# A minibinder on the helix and loop of a DUF1573 protein

The binder covered one face of a helix, rich in arginine and lysine, and a neighbouring loop on a bacterial DUF1573 domain-containing protein. Nothing was measured: all structures and outcomes here were computed predictions.

Target sequence: MKDLGLEKFQDTVAGCLVRHKSIIDVLTKINETSARVNRAVSKSVTSCGCIQINAKKQQVPAEISLYELVSYMDTHVQGKLCDDCKEIIEQEIGNHLFYLAALCNILGLNMKDIICNENEKLSTLGIYNLS

Starting binder: SLEETIALKEEKASLLAIAAALIKEAGYLANEANDPKYNQLIVDILKTHKDVMDKVDEVNEKLAQ

The 65-residue binder had two helices joined by a loop. Its first helix met target E32 and N38, while its second ran along the target helix and reached target N54 and A55. Each step applied one or more swaps to the parent, the best design so far.

## The binder's loop and the approach to it

Step 1 made N34→H in the binder's loop, where asparagine had grazed target A55 through Q58 and H76. With this swap, the binder was predicted to bind about as strongly as before. H34 formed a backbone-to-backbone hydrogen bond with target K57, to no evident benefit, and the parent stayed.

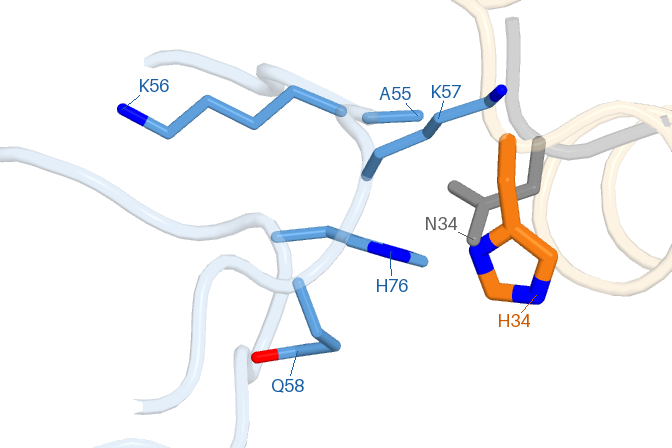
N34→H beside target A55, K56, K57, Q58 and H76, with the old side chain gray, the new one orange and target residues blue. Throughout, dashed lines are the polar contacts of just the one model drawn; only those that persist from model to model count as bonds in the text.

Step 2 combined A30→H and L46→F. Binder A30 had brushed target A55 and H76, and L46 had lightly met target S42, V45, T46 and I53. The pair yielded a far looser predicted binder and was dropped. The variant could not be placed reliably, so no contacts explained the loss, though either larger side chain might have crowded the interface.

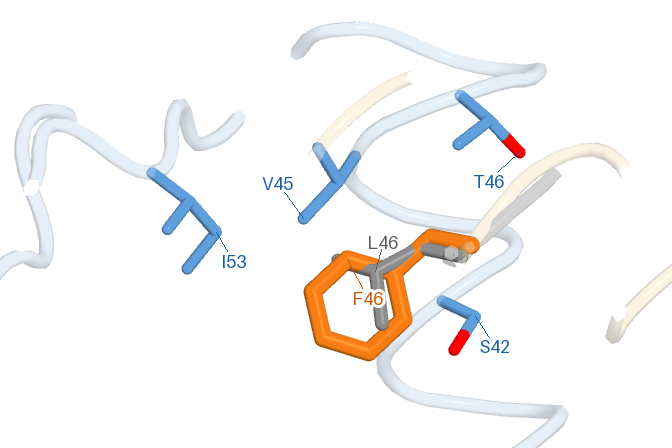
L46→F laid onto the parent's pose, with target S42, V45, T46 and I53.

## The target's helix and adjoining loop

Step 3 made K50→D in the binder's second helix, where lysine had rested against target R39 and K43. The modelled grip tightened, and the variant became the parent. D50 hydrogen-bonded to target S42 and T46, and binder L46 gained a backbone hydrogen bond to S42. Removing a positive charge from among positive neighbours probably helped too.

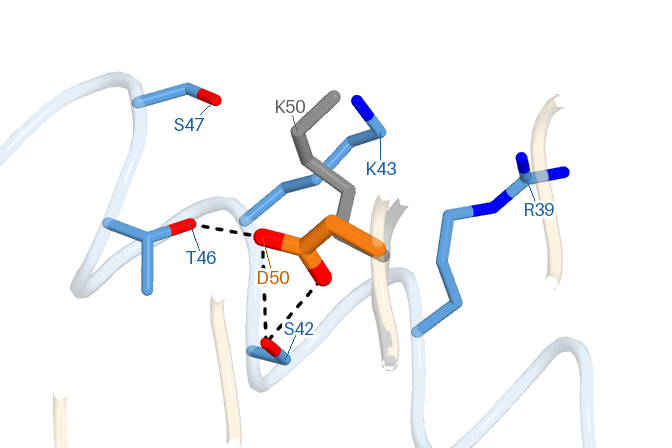
K50→D with target R39, S42, K43, T46 and S47.

Step 4 made A33→S and P36→G in the binder's loop. A33 had lacked any lasting contact, and P36 had skimmed target A55 and K56. Following these swaps, the target was predicted to be bound better, and both were kept.

S33 hydrogen-bonded to the backbone of target A55 and paired backbone to backbone with target K57. G36 paired likewise with A55, and binder N39 gained a bond to the backbone of target I53. Glycine has the backbone NH and flexibility that proline lacks, which may have let the loops align, but neither swap was tested alone.

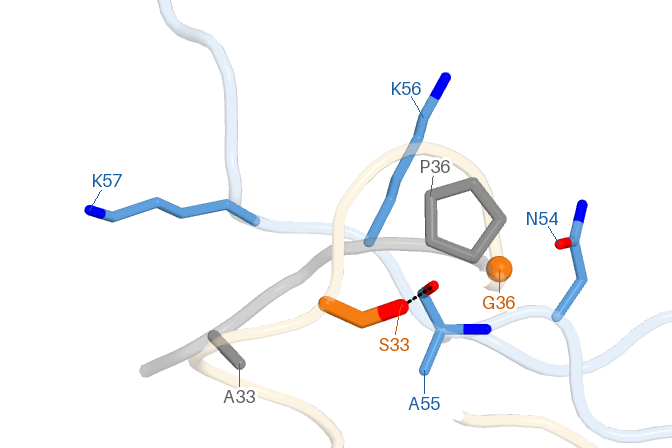
A33→S and P36→G with target N54, A55, K56 and K57.

Step 5 paired K37→Q with L46→F. Binder K37 had made no steady contact, while L46 had leaned on target S42 and bonded to it through the backbone. Once both swaps were in place, the binder was expected to bind more tightly, and it became the parent.

Q37 stayed unengaged, but F46 settled against target S42, V45, T46 and I53. Binder D50 traded its hydrogen bonds for a salt bridge to target R39, and M53 lost contact with target R36. The ring plausibly filled this partly nonpolar patch better than leucine. That cast suspicion on A30→H in step 2, although the parent had changed since.

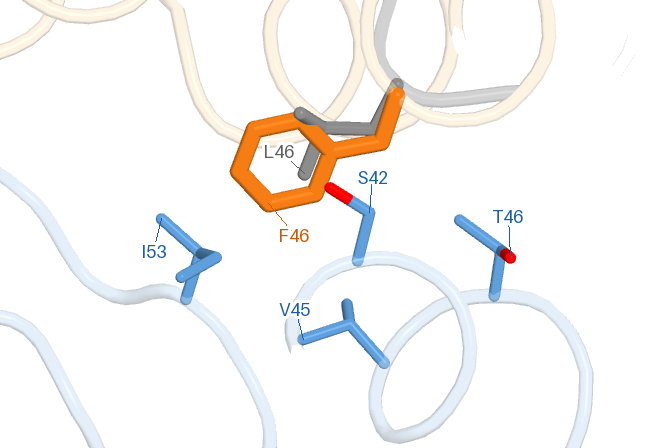
L46→F with target S42, V45, T46 and I53.

Step 6 made G36→M, H49→I and D50→E. Binder G36 had bonded to the backbone of target A55, H49 had lain against target N38 and R39, and D50 had bridged to R39 and touched target K43. The variant probably bound less strongly, by prediction, and was set aside.

M36 kept the backbone bond and E50 hydrogen-bonded to target S42 and T46, but the salt bridge was gone and I49 had no stable partner. Binder I23 and I42 also lost their packing against target N38 and I53. These losses may have outweighed the gains, with no single swap clearly responsible.

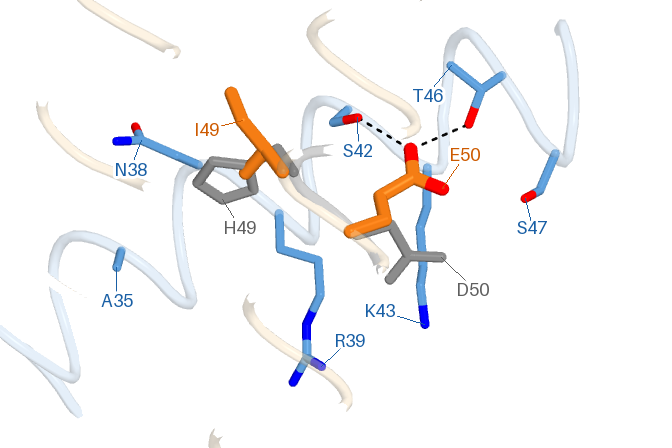
D50→E and H49→I with target residues including N38, R39, S42, K43 and T46.

## The target loop from I53 to K57

Step 7 made N34→D and N39→D. Binder N34 had grazed target K57, while N39 had hydrogen-bonded to target N54 and the backbones of I53 and A55. So edited, the binder was predicted to bind about as strongly, and the parent stood. D34 formed a salt bridge with K57, but D39 kept only the hydrogen bond to A55. Aspartate lacks asparagine's side-chain donor, so a loss there may have offset a gain.

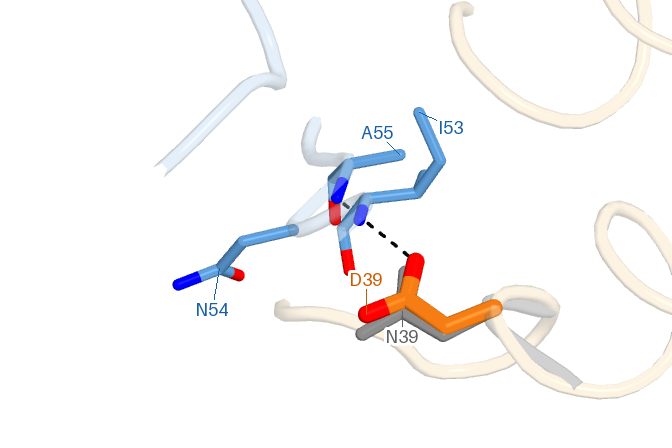
N39→D with target I53, N54 and A55.

Step 8 coupled N34→D with D35→N. Binder N34 had been in faint contact with target K57, and D35 with target A55 and K56. The swaps yielded a binder computed to be roughly equivalent to the parent, which remained. The D34 bridge to K57 reappeared, N35 only brushed A55, and binder S33 stopped resting on A55. Such a bridge may be worth little if water competes for its charges.

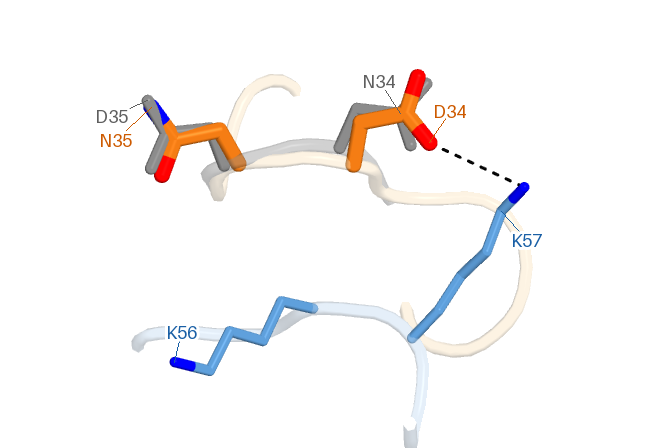
N34→D and D35→N with target K56 and K57.

## The target helix from R36 to T46

Step 9 made binder swaps E32→M, F46→K and D57→N. E32 had skimmed target K57, F46 had covered the patch around target V45 and I53, and D57 had formed salt bridges with target R36 and R39. The predicted grip loosened greatly, and the swaps were discarded. No trustworthy pose emerged, but putting a charge on a nonpolar patch and neutralizing the arginines' partner were both plausible costs.

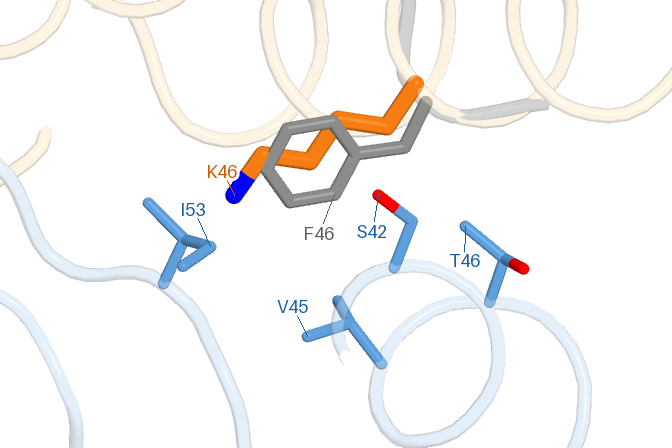
F46→K laid onto the parent's pose, with target S42, V45, T46 and I53.

Step 10 made H49→A, D50→Y and D57→W. Binder H49 had touched target N38 and R39, D50 had bridged to R39, and D57 to R36 and R39. After these swaps, the target was expected to be bound far worse, so the parent was retained. The placement was too uncertain to read contacts from, but bulky rings presumably served the arginines poorly in place of acids.

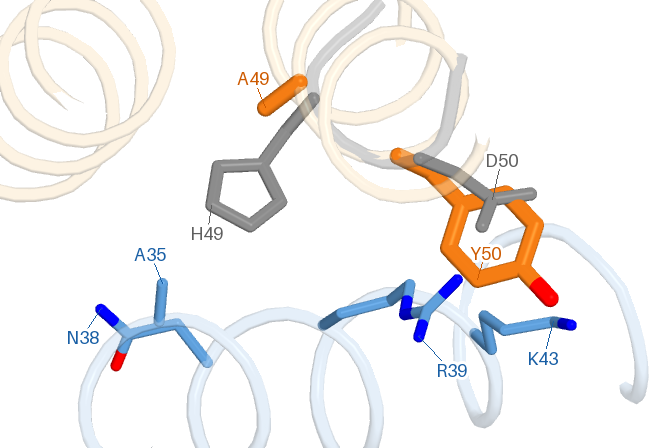
D50→Y and H49→A laid onto the parent's pose, with target A35, N38, R39 and K43.

## The binder's first helix and the target loop

Step 11 made N31→Y and N39→V. Binder N31 had just reached target K57 and H76, and N39 had hydrogen-bonded to target I53, N54 and A55. Once swapped, the binder was predicted to bind more loosely and was not kept. Y31 merely grazed K57, and V39 lay against the same loop residues without hydrogen bonds, suggesting that packing alone could not replace the amide.

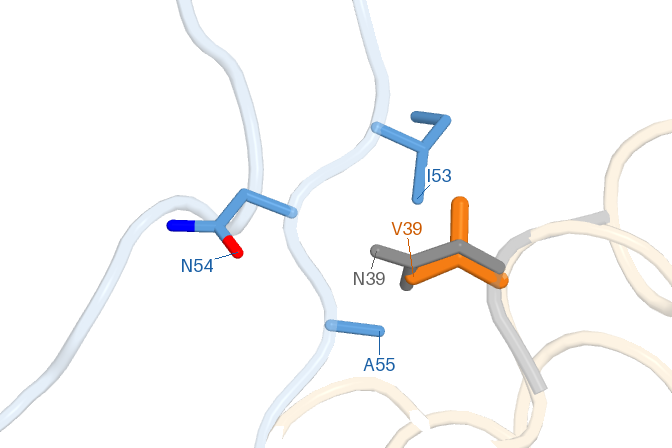
N39→V with target I53, N54 and A55.

Step 12 made K24→G, E25→R and N34→D. Binder K24 and E25 had held no lasting contacts, and N34 had brushed target K57. The variant probably bound more strongly, as modelled, and became the parent.

G24 and R25 remained unengaged, and D34 bridged to K57. Binder M53 regained target R36, while S33 lost its packing against target A55. Since N34→D had also appeared in two neutral steps, the bridge could not simply take the credit, and the contacts left the gain partly unexplained.

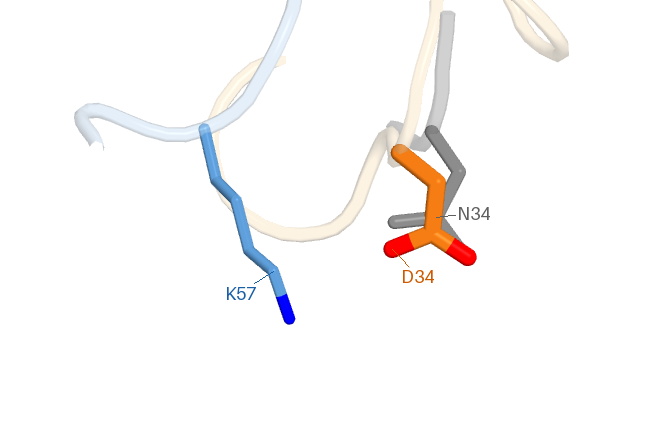
N34→D with target K57.

## The middle of the binder's second helix

Step 13 made F46→Y and M53→Q. Binder F46 had covered target S42, V45, T46 and I53, and M53 had lain across target A35, R36 and R39. With these swaps, the binder was predicted to bind far less strongly, and the parent stayed. Y46 lost V45 and T46, while Q53 lost R36 despite bonding to the backbone of A35. Added polarity probably disturbed the packing at one or both sites.

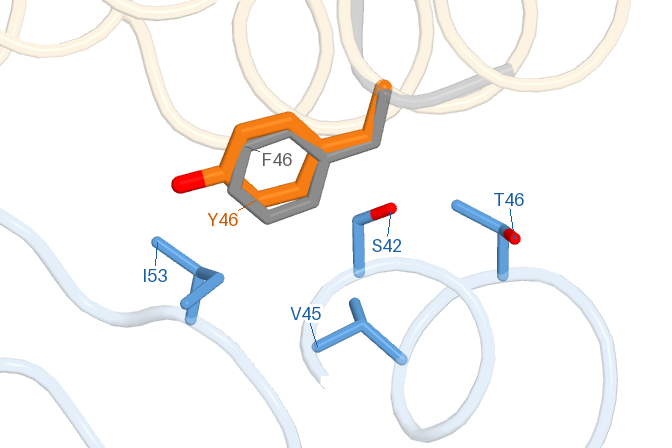
F46→Y with target S42, V45, T46 and I53.

Step 14 made D50→F alone, replacing the acid that had bridged to target R39 and touched K43. This yielded a far looser predicted binder, which was dropped. F50 lay against both residues but could not pair with their charges, and binder F46 lost target T46. Together with step 3, this suggested that a small acid suited the site better than bulk or positive charge.

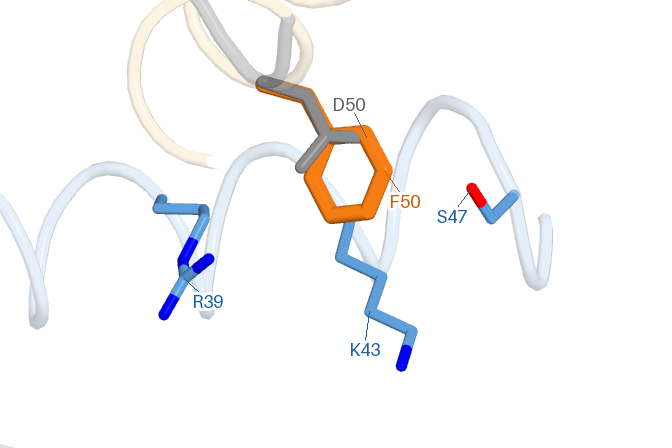
D50→F with target R39, K43 and S47.

## Around binder position 39

Step 15 made D35→E and N39→Q. Binder D35 had skimmed target A55 and K56, and N39 had bonded to target I53, N54 and A55. The computed grip loosened, and neither swap was kept. E35 had no steady partner, and Q39 held the backbone bonds but lost the bond to N54. Binder S33 and G36 lost their bonds to A55, and D34 its bridge to target K57. The longer side chains may have nudged the loops apart.

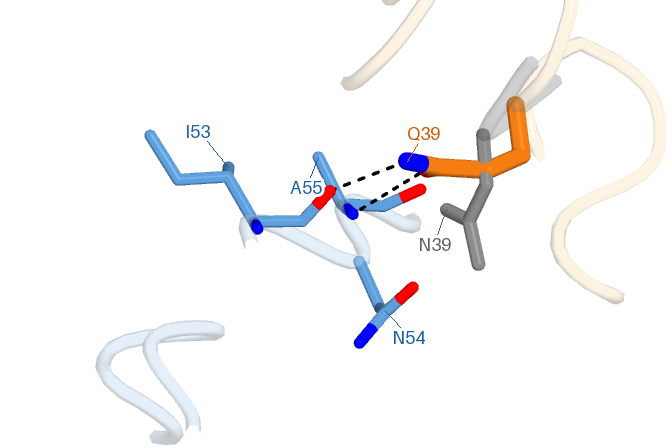
N39→Q with target I53, N54 and A55.

Step 16 made L16→R and N39→F. Binder L16 had rested on target E32, and N39 had hydrogen-bonded along the target loop. Following these swaps, the target was predicted to be bound far worse, and the parent remained. Without a dependable pose the cause was unclear, though phenylalanine could not have supplied the amide's hydrogen bonds.

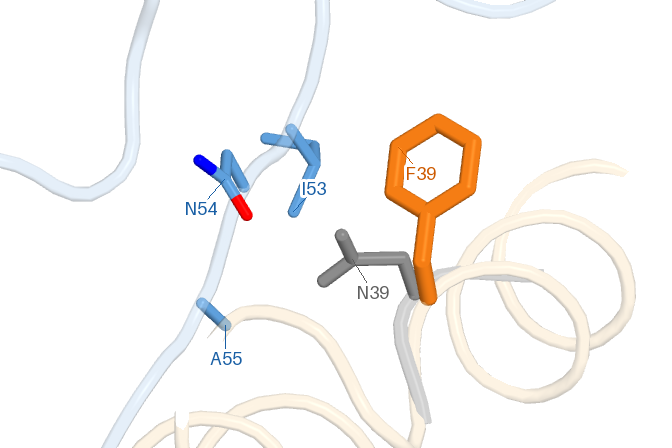
N39→F laid onto the parent's pose, with target I53, N54 and A55.

## The whole interface

The best design came from step 12 and was predicted to bind far better than the start. It carried K24→G, E25→R, A33→S, N34→D, P36→G, K37→Q, L46→F and K50→D.

Final binder: SLEETIALKEEKASLLAIAAALIGRAGYLANESDDGQYNQLIVDIFKTHDDVMDKVDEVNEKLAQ

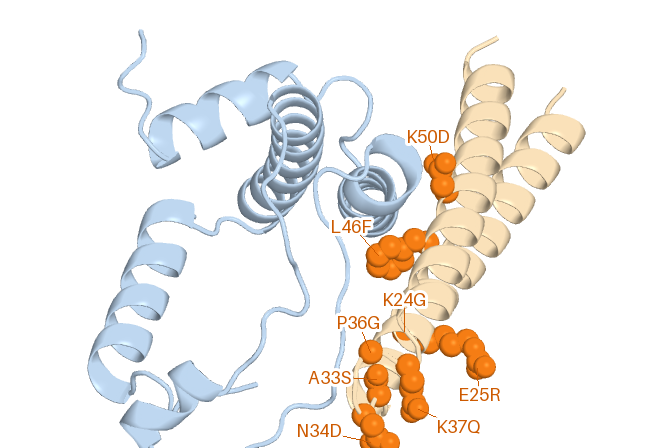
The final complex, with the target pale blue, the binder pale orange and side chains that differ from the start as orange spheres.

Along the target helix, the predictions favored a short acid at binder position 50 facing target R39, and phenylalanine at 46 over target V45 and I53. The best design also retained binder H49 and M53 for packing, and D54 and D57 for salt bridges, though none was tested alone. Along the target loop, they favored asparagine at binder position 39 and small residues at 33 and 36 that bonded to the target's backbone. An acid at 34 was compatible but of uncertain value.

The predictions disfavored lysine or an aromatic ring at binder position 50. They also went against variants with more polar side chains at 46 and 53, without the acid at 57, or with a nonpolar or longer residue at 39, although those swaps always came with others.